The starting design is a 118-residue nanobody modelled against bacterial flagellar protein D. All structures and outcomes described here are computed predictions, and none has been measured in the laboratory.

Target sequence: MISVTRLNGKPITVNALLIETIEETPDTMITLITGKKIMVLEKVPETVNKVQQYVQSIGLISSQLLRTDSGGV

Starting nanobody sequence: QGQLVESGGGLVQPGGSLRLSCADAGDTSGTLLKAWYRQAPGKERELVARITDDGITNYADFVKGRFTISRDNAKSTLYLQMNSLKPEDTAMYYCARVTEGYNDEYYWGQGTRVTVSA

In silico complex, binder last:
Amino acid sequence: MISVTRLNGKPITVNALLIETIEETPDTMITLITGKKIMVLEKVPETVNKVQQYVQSIGLISSQLLRTDSGGV
Amino acid sequence: QGQLVESGGGLVQPGGSLRLSCADAGDTSGTLLKAWYRQAPGKERELVARITDDGITNYADFVKGRFTISRDNAKSTLYLQMNSLKPEDTAMYYCARVTEGYNDEYYWGQGTRVTVSA
């Protein structure tokens, strides 16, 4: 789960493993694999960073896969 | 769809002022925010100012205190007071409402043109 902020300032948590796309339209829009669209205040780079940190924190896959995530912070 | 109607755009000299208005007859309880965006030729649409349903305002960095967003609940009208206008403020200005539902959605007005030229 990652913490993000809706456009009205209300905090929400999102299951980062369900995220399909993150794009600017002109605000940041998170599209879940279910087709649900959520607009957030965080910019795309920050949102991507939160997802990367979550994946690392759960130890989901071997440390080798996490090291090959060279686009990380 | 177009329940939002902008007005107040026009041609103005640098340093001048305009007041944009947006009538929003379709406003409902699901509103996350109302905002002004702008789109200059060859550029993407960008935020100018926003106001949440509980009255919190936020401005883009380029505004630098020159513009003020406000609303009149009795008239269901959103305003943008634009002062100290610069040529780079020349754009189509759009009123928008973002509503919560199955998907978060924009509702856009048709836009009002602002031209700042000597």

Residues are numbered sequentially along each chain, not by an antibody scheme. The nanobody's CDR3 loop lies along the target strand from K36 to M39, and its E100 and D104 form salt bridges with target R6. Binder Y106, with framework residues Y37 and W108, meets the target's T25–D27 loop. Binder L32, L33, T52 and V98 cover target R6, L7 and N8, while binder R50 rests against target L41.

## Round 1: N103E

What happens when N103E puts a negative charge into the binder's CDR3?

Result: Predicted affinity increases, and E103 is carried forward. The asparagine lies against target K37 and hydrogen-bonds to its backbone. Glutamate gives up that bond but stays against the lysine, whose positive charge probably suits it. Nearby, binder Y102 trades a backbone hydrogen bond with target K36 for a bond to the T34 backbone and contact with G35, and binder V98 reaches target M39.

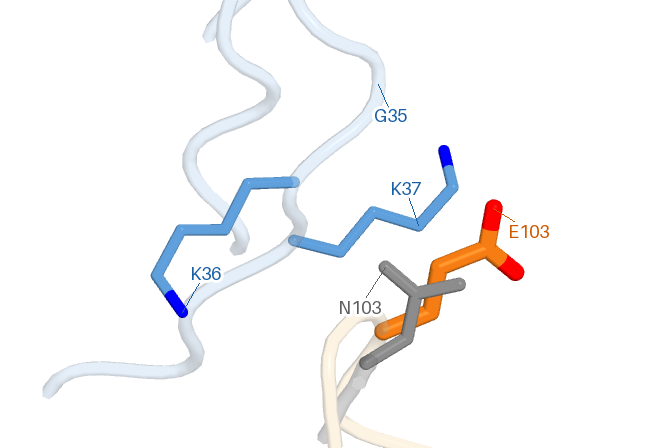
N103E beside target G35, K36 and K37, with the old side chain in gray, the new one in orange and target residues in blue. These views use one predicted model apiece and draw its polar contacts as dashes; the description keeps to bonds found in a majority of the models.

## Round 2: G101R and Y106F

How does the binder fare with G101R and Y106F, both in CDR3?

Result: The pair is predicted to be strongly deleterious and is discarded. Y106 packs against target T25, P26, D27 and M39, hydrogen-bonding to D27 and to the backbone of T25 and D27. Phenylalanine lacks the hydroxyl for those bonds. G101 only grazes target K36 and K37, where arginine might be repelled. The variant has no reliable pose, so either explanation is tentative.

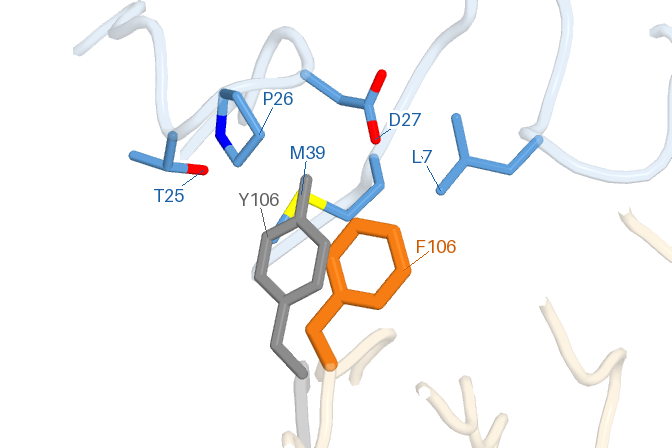
Y106F with target L7, T25, P26, D27 and M39.

## Round 3: E103N and Y106R

What follows if E103N restores the original asparagine while Y106R replaces the CDR3 tyrosine?

Result: This is a poorer predicted binder than the best design so far. Arginine could in principle pair with target D27, but it probably cannot reproduce the ring's fit against P26 and M39. The negative charge beside target K37 also disappears. The variant's placement is too uncertain to show what happens instead.

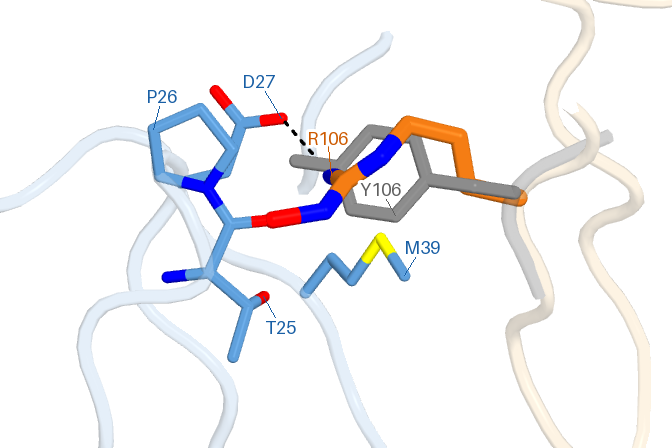
Y106R near target T25, P26, D27 and M39.

## Round 4: E103T and Y106R

How does Y106R perform when its partner is E103T?

Result: Predicted affinity decreases, and neither mutation is kept. Threonine is shorter than glutamate and offers target K37 no opposite charge, while the tyrosine at the target's T25–D27 loop is again missing. With no dependable pose, the two effects cannot be separated.

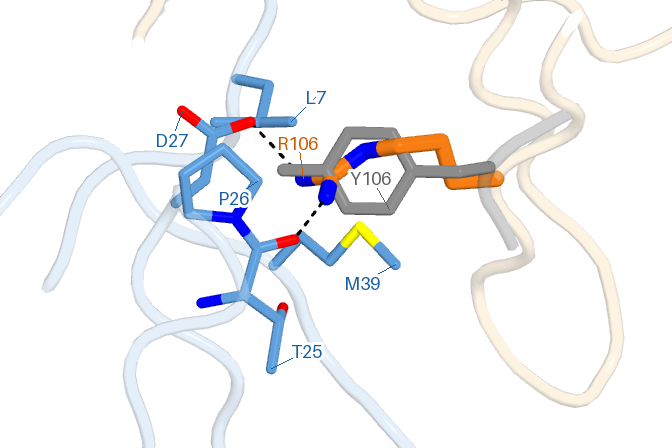
Y106R alongside target L7, T25, P26, D27 and M39.

## Round 5: E103D and Y106G

What is the effect of E103D and Y106G, which make two CDR3 residues smaller?

Result: They are expected to reduce affinity greatly. Aspartate preserves the charge near target K37, though with less reach, whereas glycine removes both the tyrosine's ring and its hydroxyl. The latter seems the likelier cause, but it is not tested alone and the new contacts are uncertain.

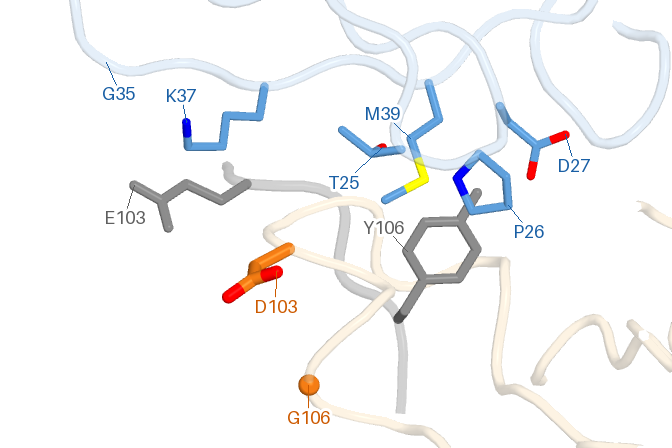
Y106G and E103D laid onto the earlier design's pose, with target T25, P26, D27, G35, K37 and M39.

## Round 6: L33V and Y106N

Does predicted affinity rise or fall with L33V in CDR1 and Y106N in CDR3?

Result: It falls sharply, and the model cannot place the variant with confidence. Valine may be too short to match the leucine's contact with target L7. Asparagine can form hydrogen bonds, but probably cannot span the distance to the target's T25–D27 loop as tyrosine does.

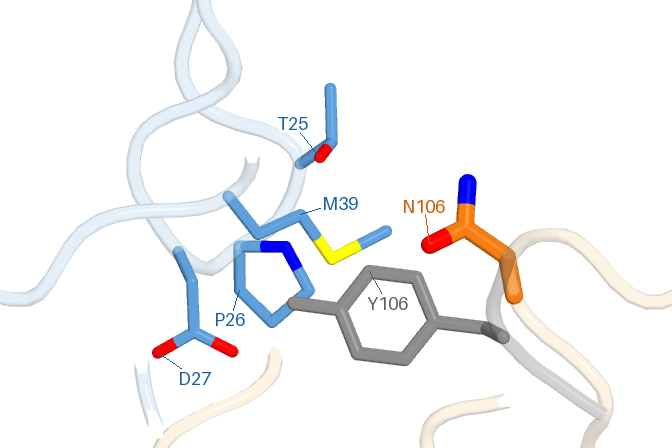
Y106N superimposed on the earlier design's pose, with target T25, P26, D27 and M39.

## Round 7: L33R and E103N

What happens when L33R brings a positive charge to CDR1, together with E103N?

Result: The variant is a much poorer predicted binder, so the round 1 design stays. E103N undoes that round's gain at target K37, and a long, charged arginine may be an awkward neighbour for hydrophobic target L7. No trustworthy pose is available to check this.

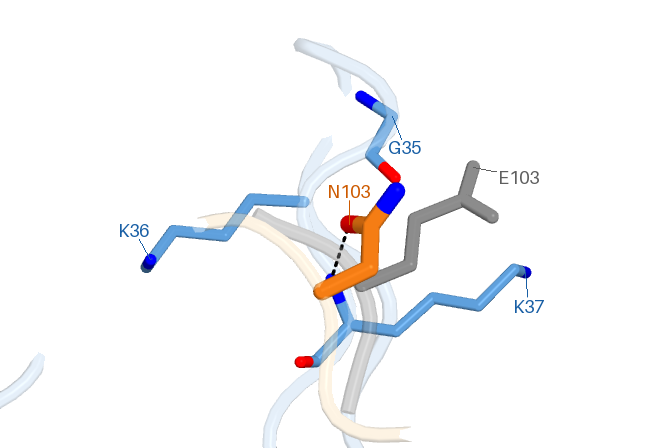
E103N beside target G35, K36 and K37.

## Round 8: T52N and E105R

How do T52N in CDR2 and the charge reversal E105R in CDR3 affect the design?

Result: The pair is predicted to be beneficial, and both are carried forward. Threonine simply rests against target N8, while asparagine also hydrogen-bonds to its backbone. Position 105 only brushes target M39, before and after. Packing against target D27 shifts from binder Y106 to Y37. The new hydrogen bond is a plausible source of the gain, although the charge reversal may contribute.

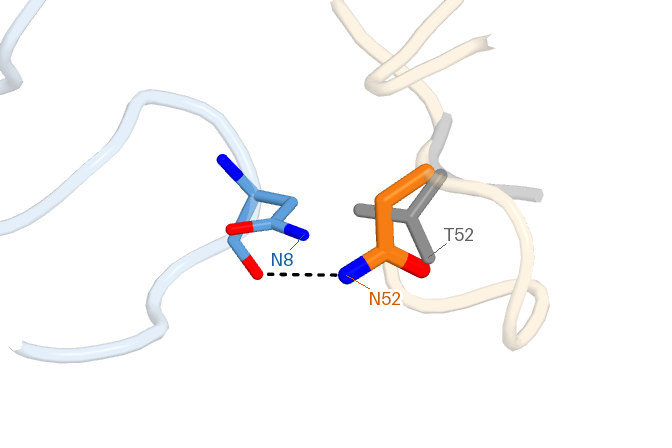
T52N next to target N8.

## Round 9: G30R and L33Q

What do G30R and L33Q, which make CDR1 more polar, do together?

Result: They are expected to enhance affinity and join the best design so far. Position 30 has no lasting contact with the target as either residue, and glutamine preserves the leucine's contact with target L7. The visible gain is in CDR2, where binder R50 picks up a salt bridge with target D27 and contact with L41. This suggests an indirect effect, which could come from either mutation.

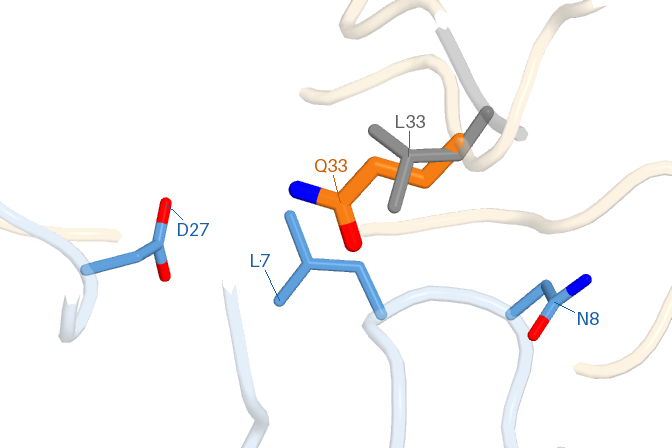
L33Q with target L7, N8 and D27.

## Round 10: G101Q

What happens when G101Q alone gives this CDR3 position a side chain?

Result: Predicted affinity decreases greatly, and glycine stays. It makes only glancing contact with target K36 and K37, and glutamine makes no consistent contact, so the contacts hardly explain so large a loss. Glycine may allow a backbone shape that the loop needs and larger residues resist, which would also fit round 2.

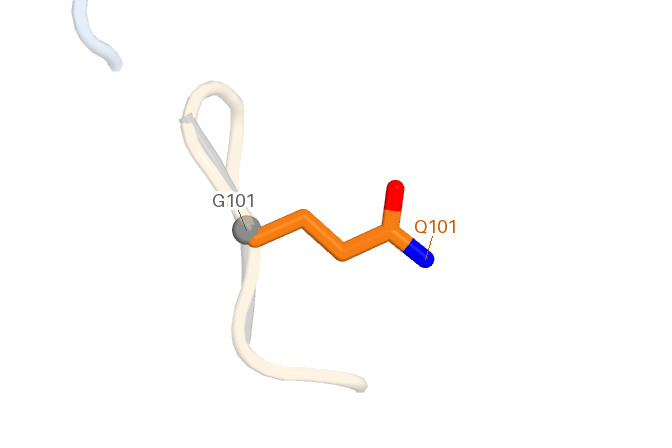
G101Q, with no target residue near enough to be drawn.

## Round 11: Q33L and N52T

How does the design respond when Q33L and N52T return two positions to their starting residues?

Result: The reversal is predicted to be deleterious. Leucine still touches target L7 and threonine still touches N8, but the hydrogen bond to the N8 backbone is gone, and binder L32 loses contact with target R6. Since R30 and R105 remain, at least one of Q33 and N52 appears to matter in its own right.

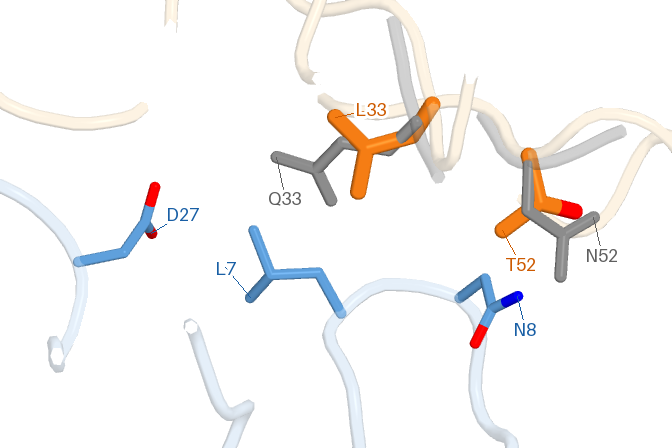
Q33L and N52T near target L7, N8 and D27.

## Round 12: Q33Y and E100D

What comes of combining Q33Y in CDR1 with E100D in CDR3?

Result: The combination is expected to reduce affinity substantially. E100 lies against target R6 and forms a salt bridge with it, which the shorter aspartate may struggle to maintain. Tyrosine may also be too bulky for the glutamine's place beside target L7. Both remain conjectures, because the variant's pose is unresolved.

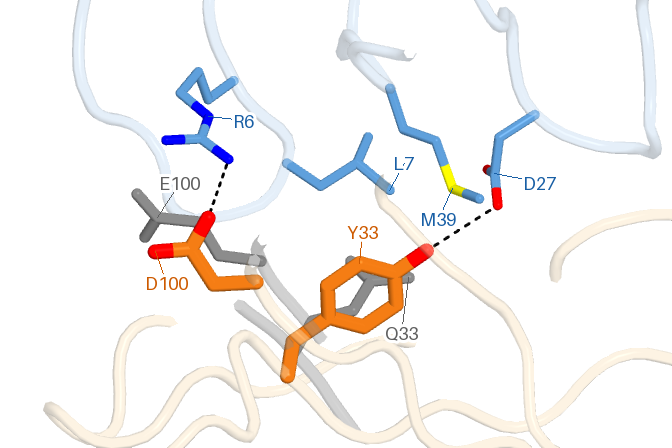
Q33Y and E100D with target R6, L7, D27 and M39.

## Round 13: L32F and R50N

How does the binder fare with L32F in CDR1 and R50N in CDR2?

Result: It becomes a far poorer predicted binder. Phenylalanine touches target L7 and N8, where leucine touches R6 and N8. Asparagine at position 50 loses both the salt bridge to target D27 and the packing against L41. Arginine's charge and reach are probably missed, though the shift at position 32 may add to the cost.

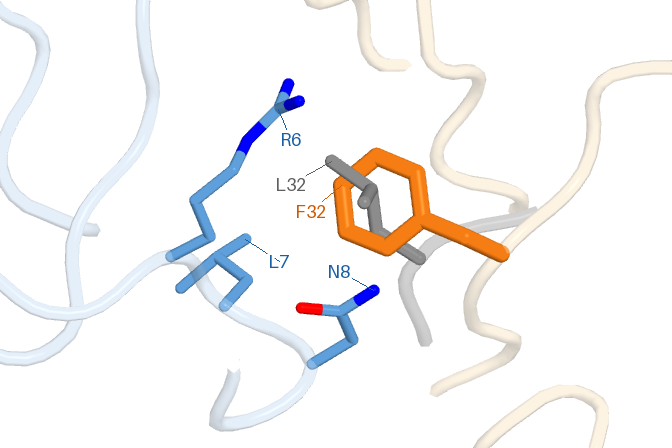
L32F beside target R6, L7 and N8.

## Round 14: Q33L and E103N

What happens when Q33L and E103N restore starting residues in CDR1 and CDR3?

Result: Predicted affinity drops steeply, and no convincing pose emerges. The mutations replace the glutamine against target L7 and the glutamate against target K37. The loss agrees with the preference for E103 in round 1, but the share due to Q33L is unknown.

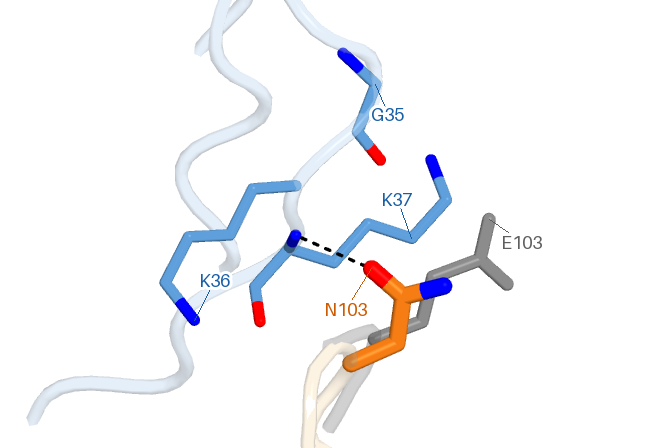
E103N near target G35, K36 and K37.

## Round 15: L32F and N52F

What is the effect of adding aromatic rings to CDR1 and CDR2 through L32F and N52F?

Result: The pair is predicted to be deleterious and is not kept. F32 touches target R6, L7 and N8, F52 touches L7, N8 and L41, and binder Q33 gains a hydrogen bond to the L7 backbone. However, the bond from N52 to the N8 backbone is lost, as is binder Y102's packing against target T34. Broader contact may not make up for a well-placed polar interaction.

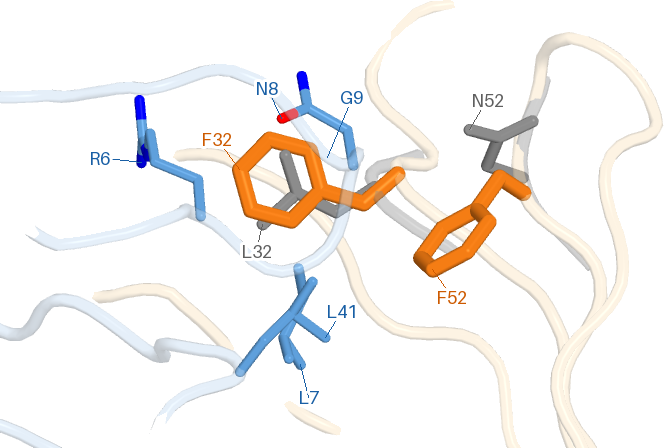
L32F and N52F with target R6, L7, N8, G9 and L41.

## Round 16: V98A

What does V98A, a change between small hydrophobic residues in CDR3, do on its own?

Result: It is expected to reduce affinity greatly. Valine packs against target L7 and M39, which alanine scarcely reaches, probably leaving a gap. Other packing changes too: binder L32 shifts from target R6 to L7, Y37 no longer packs against target D27, and R50 leaves target L41. The valine may therefore help seat the surrounding interface.

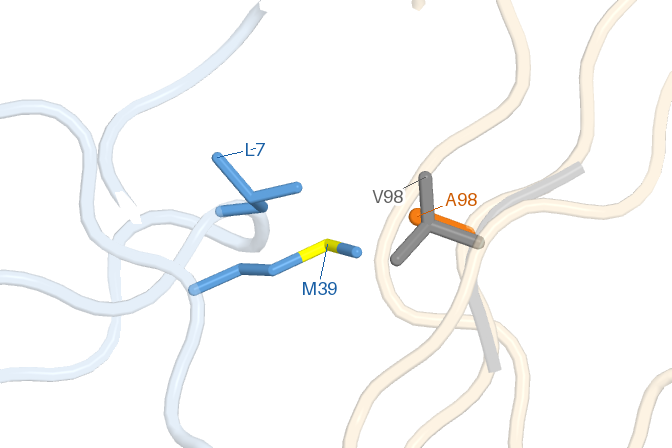
V98A with target L7 and M39.

## Round 17: L32A and Q33M

How do the neighbouring CDR1 mutations L32A and Q33M affect predicted affinity?

Result: It decreases sharply, and both are rejected. Methionine maintains contact with target L7, but alanine loses the leucine's hold on R6 and N8. Binder E100 gains a hydrogen bond to target N8 but stops packing against R6. Poorer coverage of R6 is a plausible cause, though neither mutation is isolated.

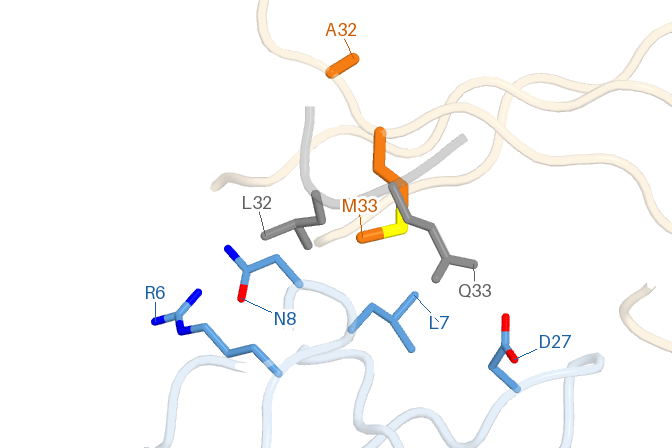
L32A and Q33M near target R6, L7, N8 and D27.

## The final design

The best design overall comes from round 9 and carries G30R, L33Q, T52N, N103E and E105R. It is a much better predicted binder than the start, and its interface is modelled with moderate confidence.

Final nanobody sequence: QGQLVESGGGLVQPGGSLRLSCADAGDTSRTLQKAWYRQAPGKERELVARINDDGITNYADFVKGRFTISRDNAKSTLYLQMNSLKPEDTAMYYCARVTEGYEDRYYWGQGTRVTVSA

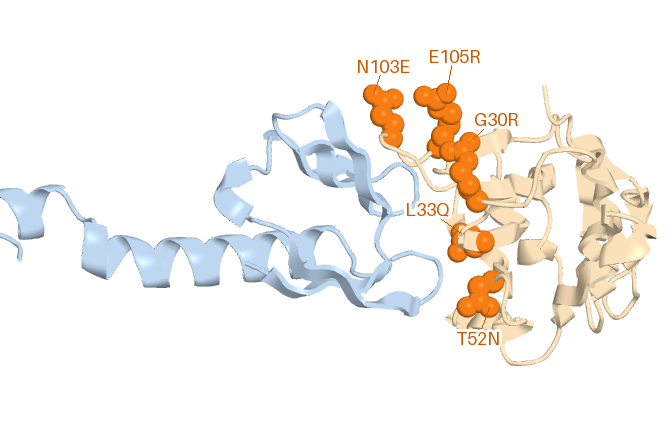
The whole final complex, with the target in pale blue, the binder in pale orange and side chains that differ from the start as orange spheres.

## What this target wants

The predictions favor acidic CDR3 residues facing the target's basic ones: E100 and D104 at R6, and E103 at K37. Binder Y102 and D104 also hydrogen-bond to the target backbone between T34 and M39. At the target's T25–D27 loop, the favored arrangement has tyrosine at binder position 106, supplying both a ring and a hydroxyl, supported by Y37, W108 and the long, positive R50.

Around target R6, L7 and N8, fit appears to count for more than bulk. The predictions favor binder valine at 98 against L7 and M39, leucine at 32, glutamine at 33, and asparagine at 52 bonding to the N8 backbone. Binder R30 and R105 make little or no contact, and their separate value is unknown.

The clearest changes to avoid are V98A and G101Q, each predicted to be strongly deleterious alone. Replacing Y106, shortening R50 or E100, and shrinking or enlarging L32 also look unfavorable, although that evidence comes only from paired mutations.